User: How does this 65-residue minibinder sit on its target, 7,8-dihydroneopterin aldolase from a Gemmatimonadota bacterium?

Target: MQCEGPDVDRIILPEMPLRARVGVSAEERASEQEIFVDVELGLDLRPAGTSDDFGLTVDYEAVCEAVAAVARSRPFALIEAIAEECARVVLTAFAVEEVRVRVRKPGALRSRGVPYAAVEVLRRRG

Starting binder: DIEELIKKIIEIIKENPDNPEARIALYILIAYMRRAKKKKEKSGSLKKVLKGLYNLLKSLREEQQ

Here is the predicted structure of the unmutated complex.
């Protein structure tokens, strides 16, 4: 049972600049745009930290490569879909208990005075 | 073991040439192999990444059955 939410250590990978074809309109999806992706990986870091053993942590350079691969894989209509796919790929390919993904699209709402649109998802194993 | 995992991953990718998940797995594999070779990383790290890629792809095969 979870009373206050899981108390899980995190690896933080902030503000990855990536290029993606994203947007509701076909014109937007026709060209690459810069987006920024934050990833937080939830897992118990004590085994790796107490043993100094790389085998007991996650290769976060590989996580960055996986997130970049998602962004390049296809055009997306929604940044929600990018965030969801990143979370799913990370949970499937890496031994983490949870993943938080935030995707920021600069300039998406400039006409309304909003400097960017962002979505954030939190997904857990099991 | 590593060579067997790579063969299995490539087989699934070939069976699904237009599938976005197969493209994601291929990109990850290529990027990681280039990084591992350039930095001469431990084979243990490569094996863990390959197992993760196989897990990503095997559900794709299961859903098509």
């Amino acid at each position: 049972m979870q009373c206050e939410g899981p108390d899980v250590d995190r690896i933080i990978l902030p503000e990855m600049p990536l290029r993606a074809r994203v947007g509701v309109s076909a014109e937007e999806r026709a060209s690459e745009q810069e987006i920024f992706v934050d990833v937080e990986l939830g897992l118990d870091l004590r085994p790796a930290g107490t043993s100094d053993d790389f085998g007991l942590t996650v290769d976060y350079e590989a996580v960055c490569e996986a997130v970049a691969a998602v962004a390049r894989s296809r055009p997306f209509a929604l940044i929600e879909a990018i965030a969801e796919e990143c979370a799913r790929v990370v949970l499937t390919a890496f031994a983490v208990e949870e993943v938080r993904v935030r995707v920021r699209k600069p300039g998406a709402l400039r006409s309304r005075g909003v400097p960017y649109a962002a979505v954030e998802v939190l997904r857990r194993r099991g | 073991d590593i060579e067997e995992l790579i063969k299995k991953i490539i087989e699934i990718i070939k069976e699904n040439p237009d599938n976005p998940e197969a493209r994601i797995a291929l990109y990850i594999l290529i990027a990681y192999m280039r990084r591992a070779k350039k930095k001469k990383e431990k084979s243990g790290s490569l094996k863990k990444v390959l197992k993760g890629l196989y897990n990503l792809l095997k559900s794709l095969r299961e859903e098509q059955q």

Expert: Its second helix lies along a target helix, with I24 against the target's A69, V70, S73 and V89, and R35 and K39 reaching an acidic patch. Its third helix adds contacts through S45, K48 and L56. Nothing here has been made or tested, so all structures and binding effects are predictions. Each step mutates the parent, the best binder so far.

User: Should K48→L + L56→E go into affinity maturation? K48 hydrogen-bonds to the target backbone at G55 and T57, and L56 rests on target V89 and T92.

Expert: No; predicted binding weakens, and no reliable pose emerges. Leucine cannot make those hydrogen bonds, and glutamate puts charge on a largely nonpolar surface; either could be responsible.

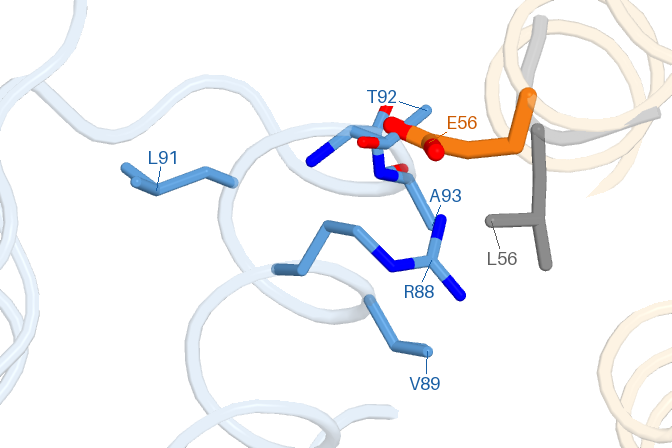
L56→E overlaid on the parent's pose near target V89 and T92, with the old side chain gray, the new orange and target residues blue. Throughout, dashed lines are the polar contacts of just the one model drawn; some don't hold up in repeat predictions, and the text doesn't count them.

User: Better, worse or tie for E21→K + I28→A? E21 forms a salt bridge with target R88 while lying near the like-charged E85, and I28 touches target A66.

Expert: Worse, in the prediction, with the placement uncertain. Lysine may repel R88, and alanine may leave a gap over A66.

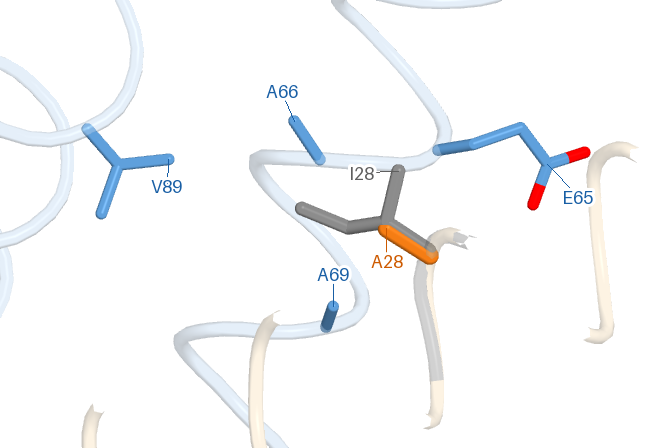
I28→A overlaid on the parent's pose near target A66 and A69.

User: R35 pairs with target D59 and E61, and E41 sits near the same acids. Should we expect improvement from R35→A + E41→D?

Expert: No, expect a decline. There is no trustworthy pose, but alanine gives up the salt bridges while aspartate probably keeps the repulsion.

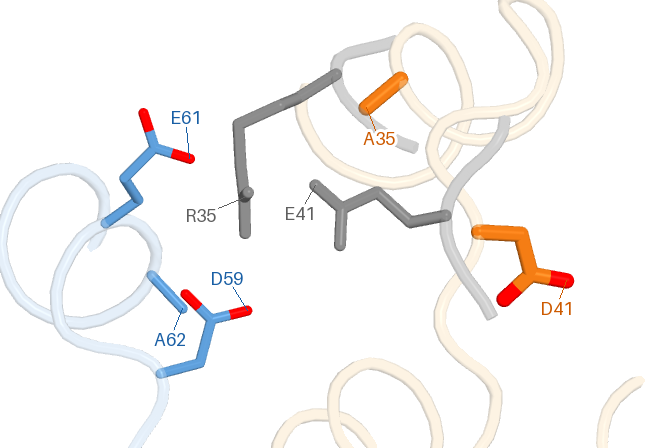
R35→A + E41→D overlaid on the parent's pose beside target D59, E61 and A62.

User: Is E21→V + K48→G worth taking forward? These positions contact target R88 and the backbone at G55 and T57, respectively.

Expert: No; it seems to undermine binding, and the model finds no firm pose. Neither new side chain can supply those polar contacts, and glycine may also loosen the helix.

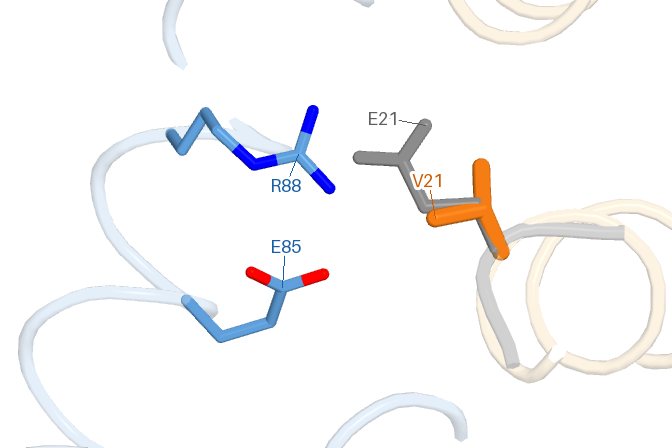
E21→V beside target E85 and R88.

User: How would you tag R35→I + L56→F? R35 meets the target's acidic patch, and L56 its V89 and T92.

Expert: Predicted worse, without a dependable pose. Isoleucine cannot pair with acids, and phenylalanine may fit poorly in leucine's place.

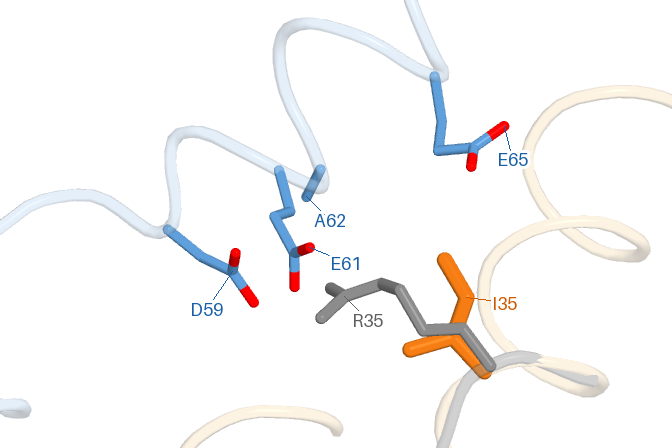
R35→I overlaid on the parent's pose near target D59 and E61.

User: Would I28→M + S59→Q improve the binder? I28 lies against target A66, while S59 has no consistent contact.

Expert: Yes, improvement is expected, and this becomes the parent. M28 keeps A66 and reaches target F94, Q59 grazes target R88 and T92, and the binder's R23 now meets target S73. Methionine's flexible reach plausibly helps, though the two mutations are not separated.

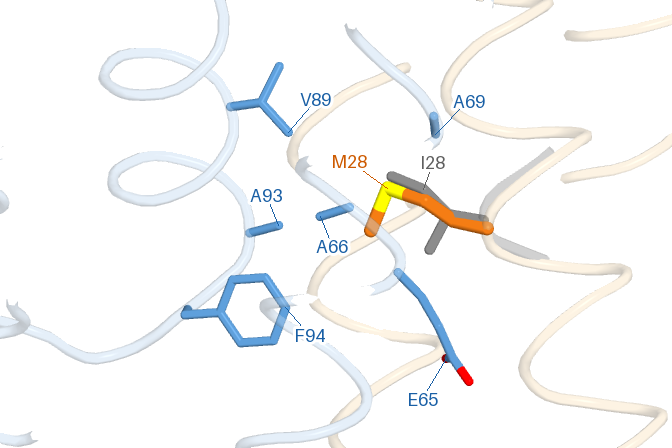
I28→M among target A66, V89 and F94.

User: Should A31→L + R35→I go forward? A31 sits against target E65, and R35 now pairs with target D59, E61 and E65.

Expert: No; computed binding falls sharply, leaving no credible pose. Leucine may crowd E65 just as isoleucine removes the charge that complements it.

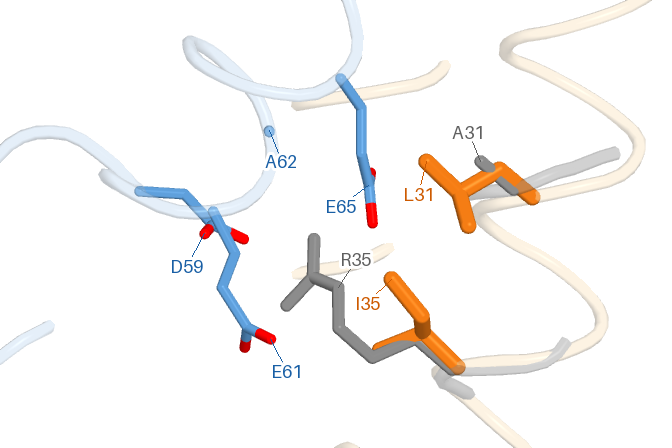
A31→L + R35→I overlaid on the parent's pose near target D59, E61 and E65.

User: What tag does E21→I + A31→D get? E21 pairs with target R88, and A31 touches target E65.

Expert: Far worse by prediction, and the pose is unresolved. Isoleucine offers R88 no polar partner, and aspartate would probably repel E65.

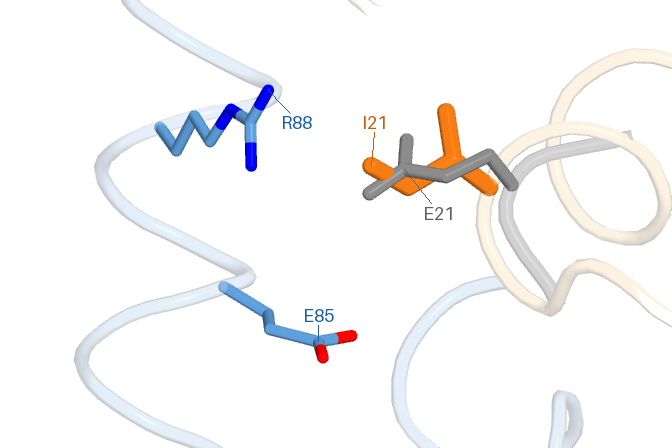
E21→I next to target E85 and R88.

User: If we introduce K39→R + V49→Q, should binding improve? K39 pairs with target E61, and V49 only brushes target D59 and A62.

Expert: Yes, a gain is predicted, giving a new parent. R39 keeps the salt bridge, and Q49 hydrogen-bonds to D59. The binder's Y32 gains packing and a backbone hydrogen bond at A62, though M28 leaves target F94. The added polar contacts may outweigh that loss.

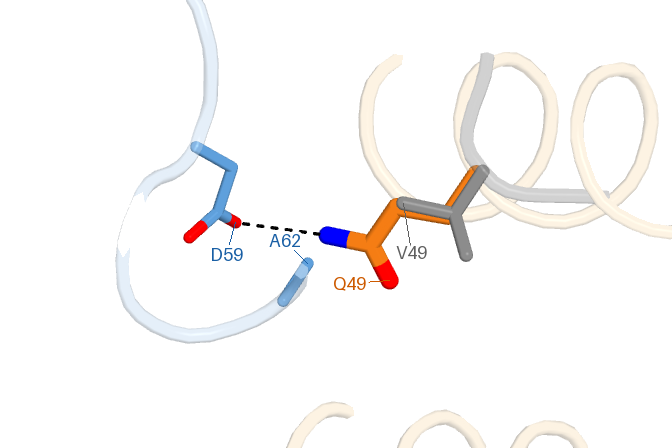
V49→Q beside target D59 and A62.

User: Does I24→A + Y27→V belong in the maturation round? I24 covers target A69, V70, S73 and V89, and Y27 lies on A69.

Expert: No; it seems to undermine binding severely, and no clear pose remains. Shrinking both side chains likely hollows out the hydrophobic contact.

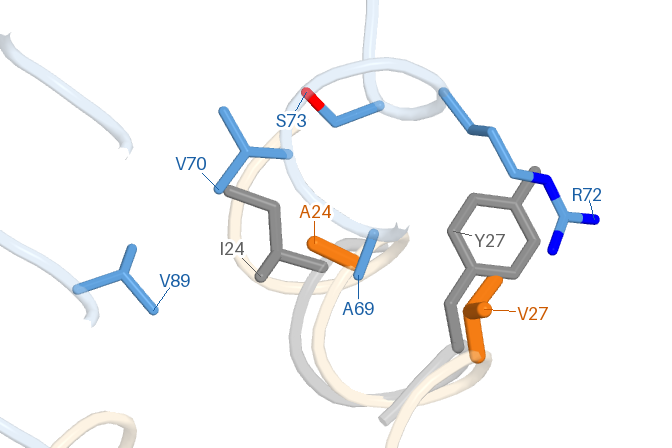
I24→A + Y27→V overlaid on the parent's pose near target A69, V70 and V89.

User: Better, worse or tie for A31→G + Q59→F? A31 rests on target E65, and Q59 skims target R88 and T92.

Expert: Better, as modelled, so both carry forward. G31 hardly meets E65, and F59 has no lasting contact. Elsewhere, R34 pairs with target E65, P20 touches target S73 and M28 regains target F94, while Y32's hydrogen bond and R35's bridge to target E61 disappear. Glycine may let the helix settle differently, but the new residues' own contacts don't explain the gain.

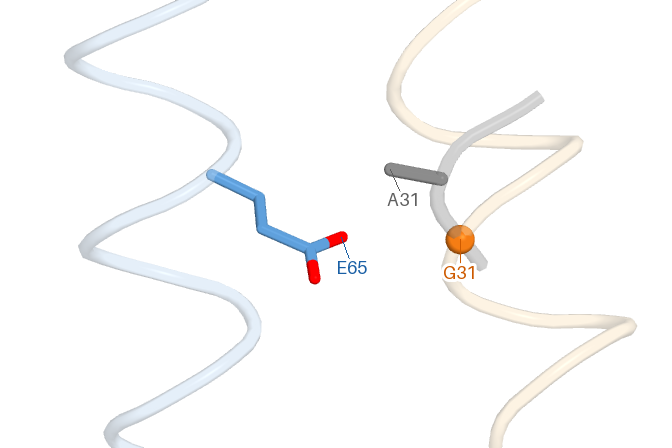
A31→G opposite target E65.

User: Can we expect improvement from I24→R + E41→D? I24 fills the patch around target V70 and V89, and E41 now just grazes target F54.

Expert: No, expect a steep decline, with no convincing pose. Burying a long, charged side chain in that mostly nonpolar patch is the likelier cause.

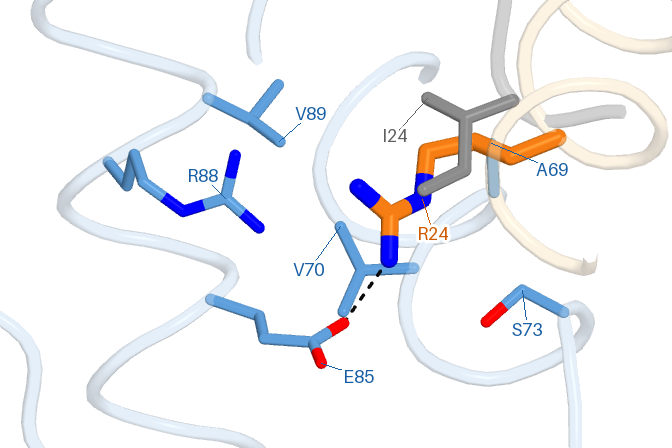
I24→R among target A69, V70, S73 and V89.

User: Should M28→W + R34→K advance? M28 nestles against target A66, V89 and F94, and R34 pairs with target E65.

Expert: No; predicted binding is much weaker and the pose unreliable. Lysine preserves the charge, so suspicion falls mainly on tryptophan's rigid bulk.

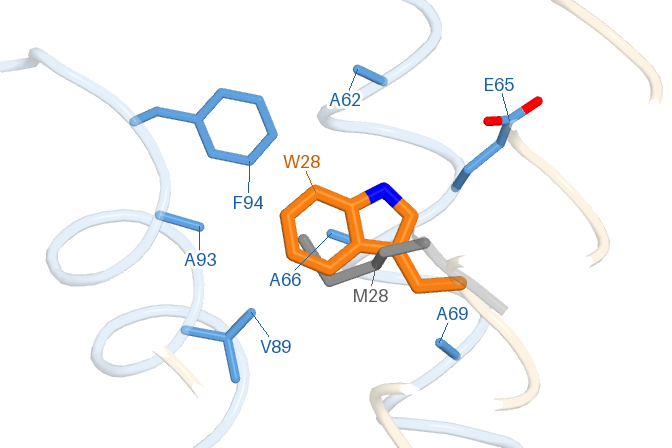
M28→W among target A66, V89 and F94.

User: How do you tag P20→T + L56→H? P20 touches target S73 and R74, and L56 target V89 and T92.

Expert: Far worse, according to the prediction. T20 keeps only R74, while H56 holds both contacts, adds target A93 and hydrogen-bonds to T92. The contacts alone don't explain so large a drop; burying polar histidine or losing proline's rigidity may be costly.

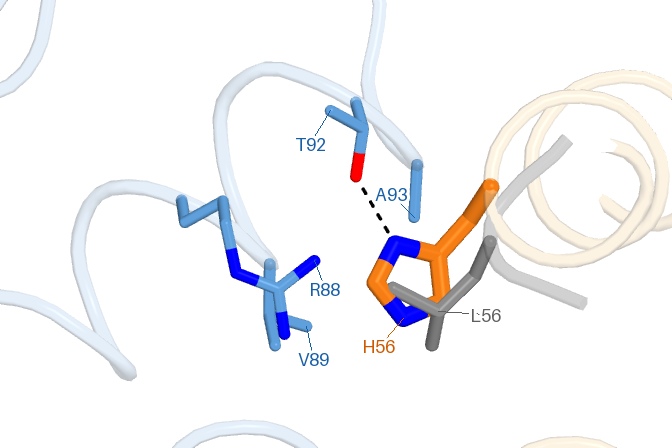
L56→H near target V89, T92 and A93.

User: Would R39→S + Q49→L help? R39 bridges target D59 and E61, and Q49 hydrogen-bonds to D59.

Expert: No, expect no meaningful change; the parent stays. S39 has no stable contact, and L49 rests on target A62. R35 trades A62 for a bridge to E61, and P20 leaves target S73. The new packing and bridge may offset the losses.

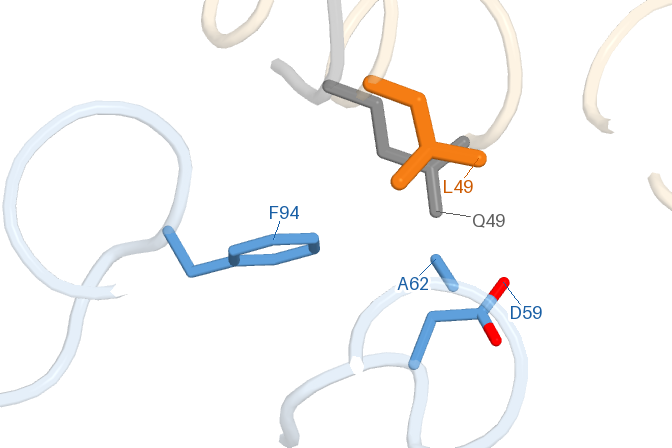
Q49→L near target D59 and A62.

User: Is Y32→M + G52→Y one for maturation? Y32 lies on target A62, and G52 lightly touches target T92 and A93.

Expert: No; it seems to weaken binding greatly. M32 only brushes target E65, and Y52 presses on A93. Q49 loses its bond to target D59, which the like-charged E41 now approaches. Tyrosine at 52 may wedge the surfaces apart, or the ring at 32 may be missed.

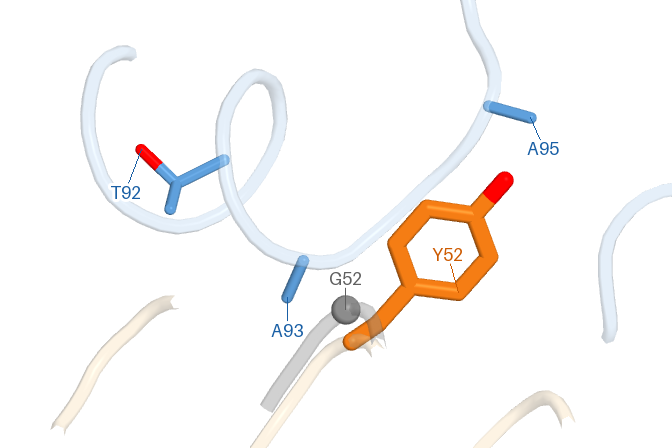
G52→Y beside target T92 and A93.

User: Which tag fits E21→R + R35→Y? E21 pairs with target R88, while R35 bridges target D59 and E65 and leans on E61 and A62.

Expert: Worse, as computed. The binder adopts a different pose, with R21 grazing target S73 and Y35 target R125. Losing salt bridges at both ends of the helix probably unseats it.

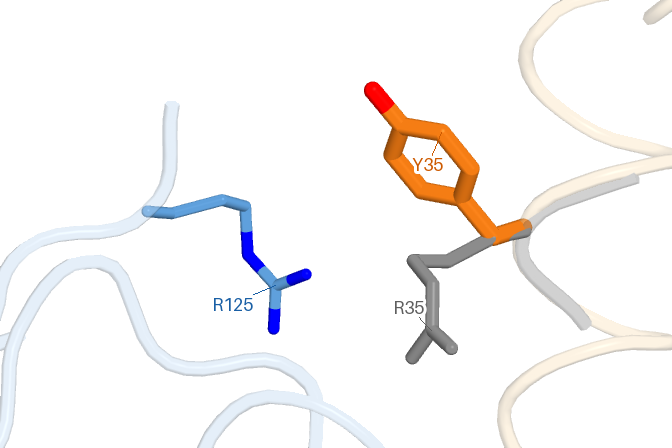
R35→Y near target R125, with the parent overlaid on the new pose.

User: Should we expect improvement from E21→T + Y27→E? E21 pairs with target R88 near E85, and Y27 rests on target A69.

Expert: Yes, improvement is expected, and this is the new parent. T21 hydrogen-bonds to R88, while E27 keeps A69 and forms a salt bridge with target R72, although E41 edges toward target D59. Threonine plausibly keeps a polar link without repelling E85, but either mutation could drive the gain.

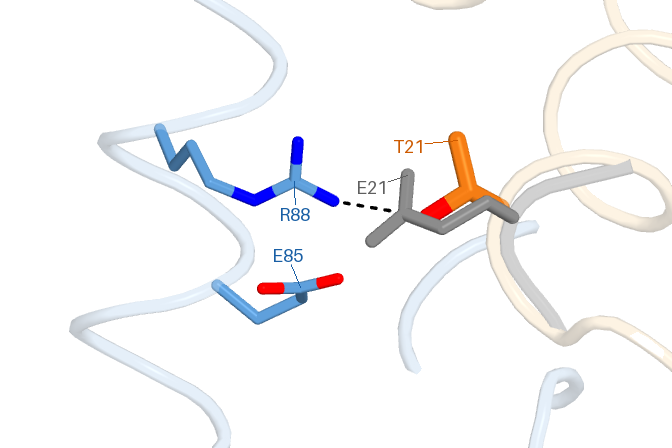
E21→T beside target E85 and R88.

User: Should E27→R + R39→Q go forward? E27 pairs with target R72 and touches A69, and R39 bridges target D59 and E61.

Expert: No; modelled binding drops steeply. R27 lies on A69 and R72, placing like charges together, and Q39 has no persistent contact. R35 regains E61, but the P20, M28 and R34 contacts with target S73, F94 and E65 go. Since R39 was replaced earlier without a net cost, the charge reversal is the likelier cause.

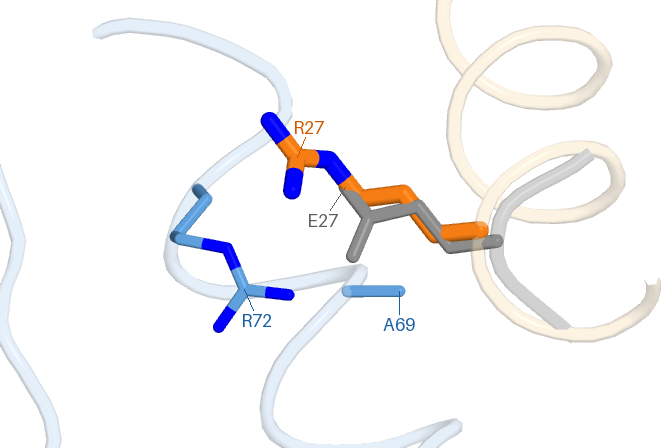
E27→R near target A69 and R72.

User: Which design is best overall?

Expert: The one carrying E21→T + Y27→E + I28→M + A31→G + K39→R + V49→Q + S59→F. It is predicted to bind far better than the start, with a confidently modelled interface.

Final binder: DIEELIKKIIEIIKENPDNPTARIALEMLIGYMRRAKKRKEKSGSLKKQLKGLYNLLKFLREEQQ

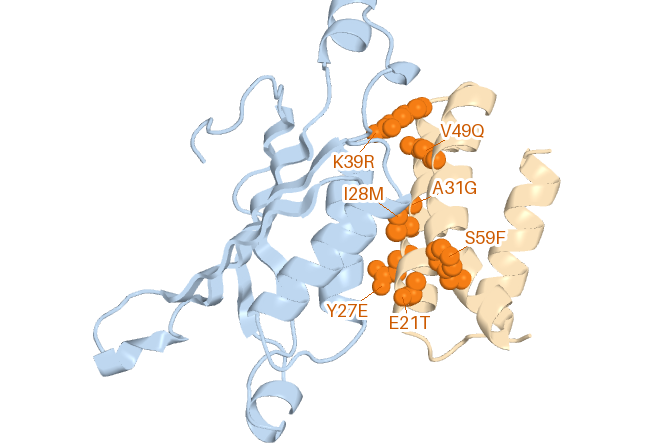
The final complex, with the target pale blue, the binder pale orange and side chains that differ from the start as orange spheres.

User: What does this target want from a binder?

Expert: The predictions favor a hydrophobic center: isoleucine at binder position 24 over target A69, V70 and V89, methionine at 28 reaching target A66 and F94, and leucine at 56 on target V89 and T92. P20 and Y32 pack on either side, and the best design has glycine at 31 and 52.

Around that center, they favor complementary polar groups. The binder's R34, R35 and R39 face the target's D59, E61 and E65, with R39 apparently more dispensable than R35. Glutamate at 27 meets target R72, threonine at 21 bonds to target R88, and K48 and Q49 bond to the target's G55 backbone and D59.

They disfavor charge or cavities in the center, bulky rings at 28, 52 or 56, enlarging 31, removing R35's charge, and positive residues at 21 or 27. Because the mutations come in pairs, each single-position preference remains an inference.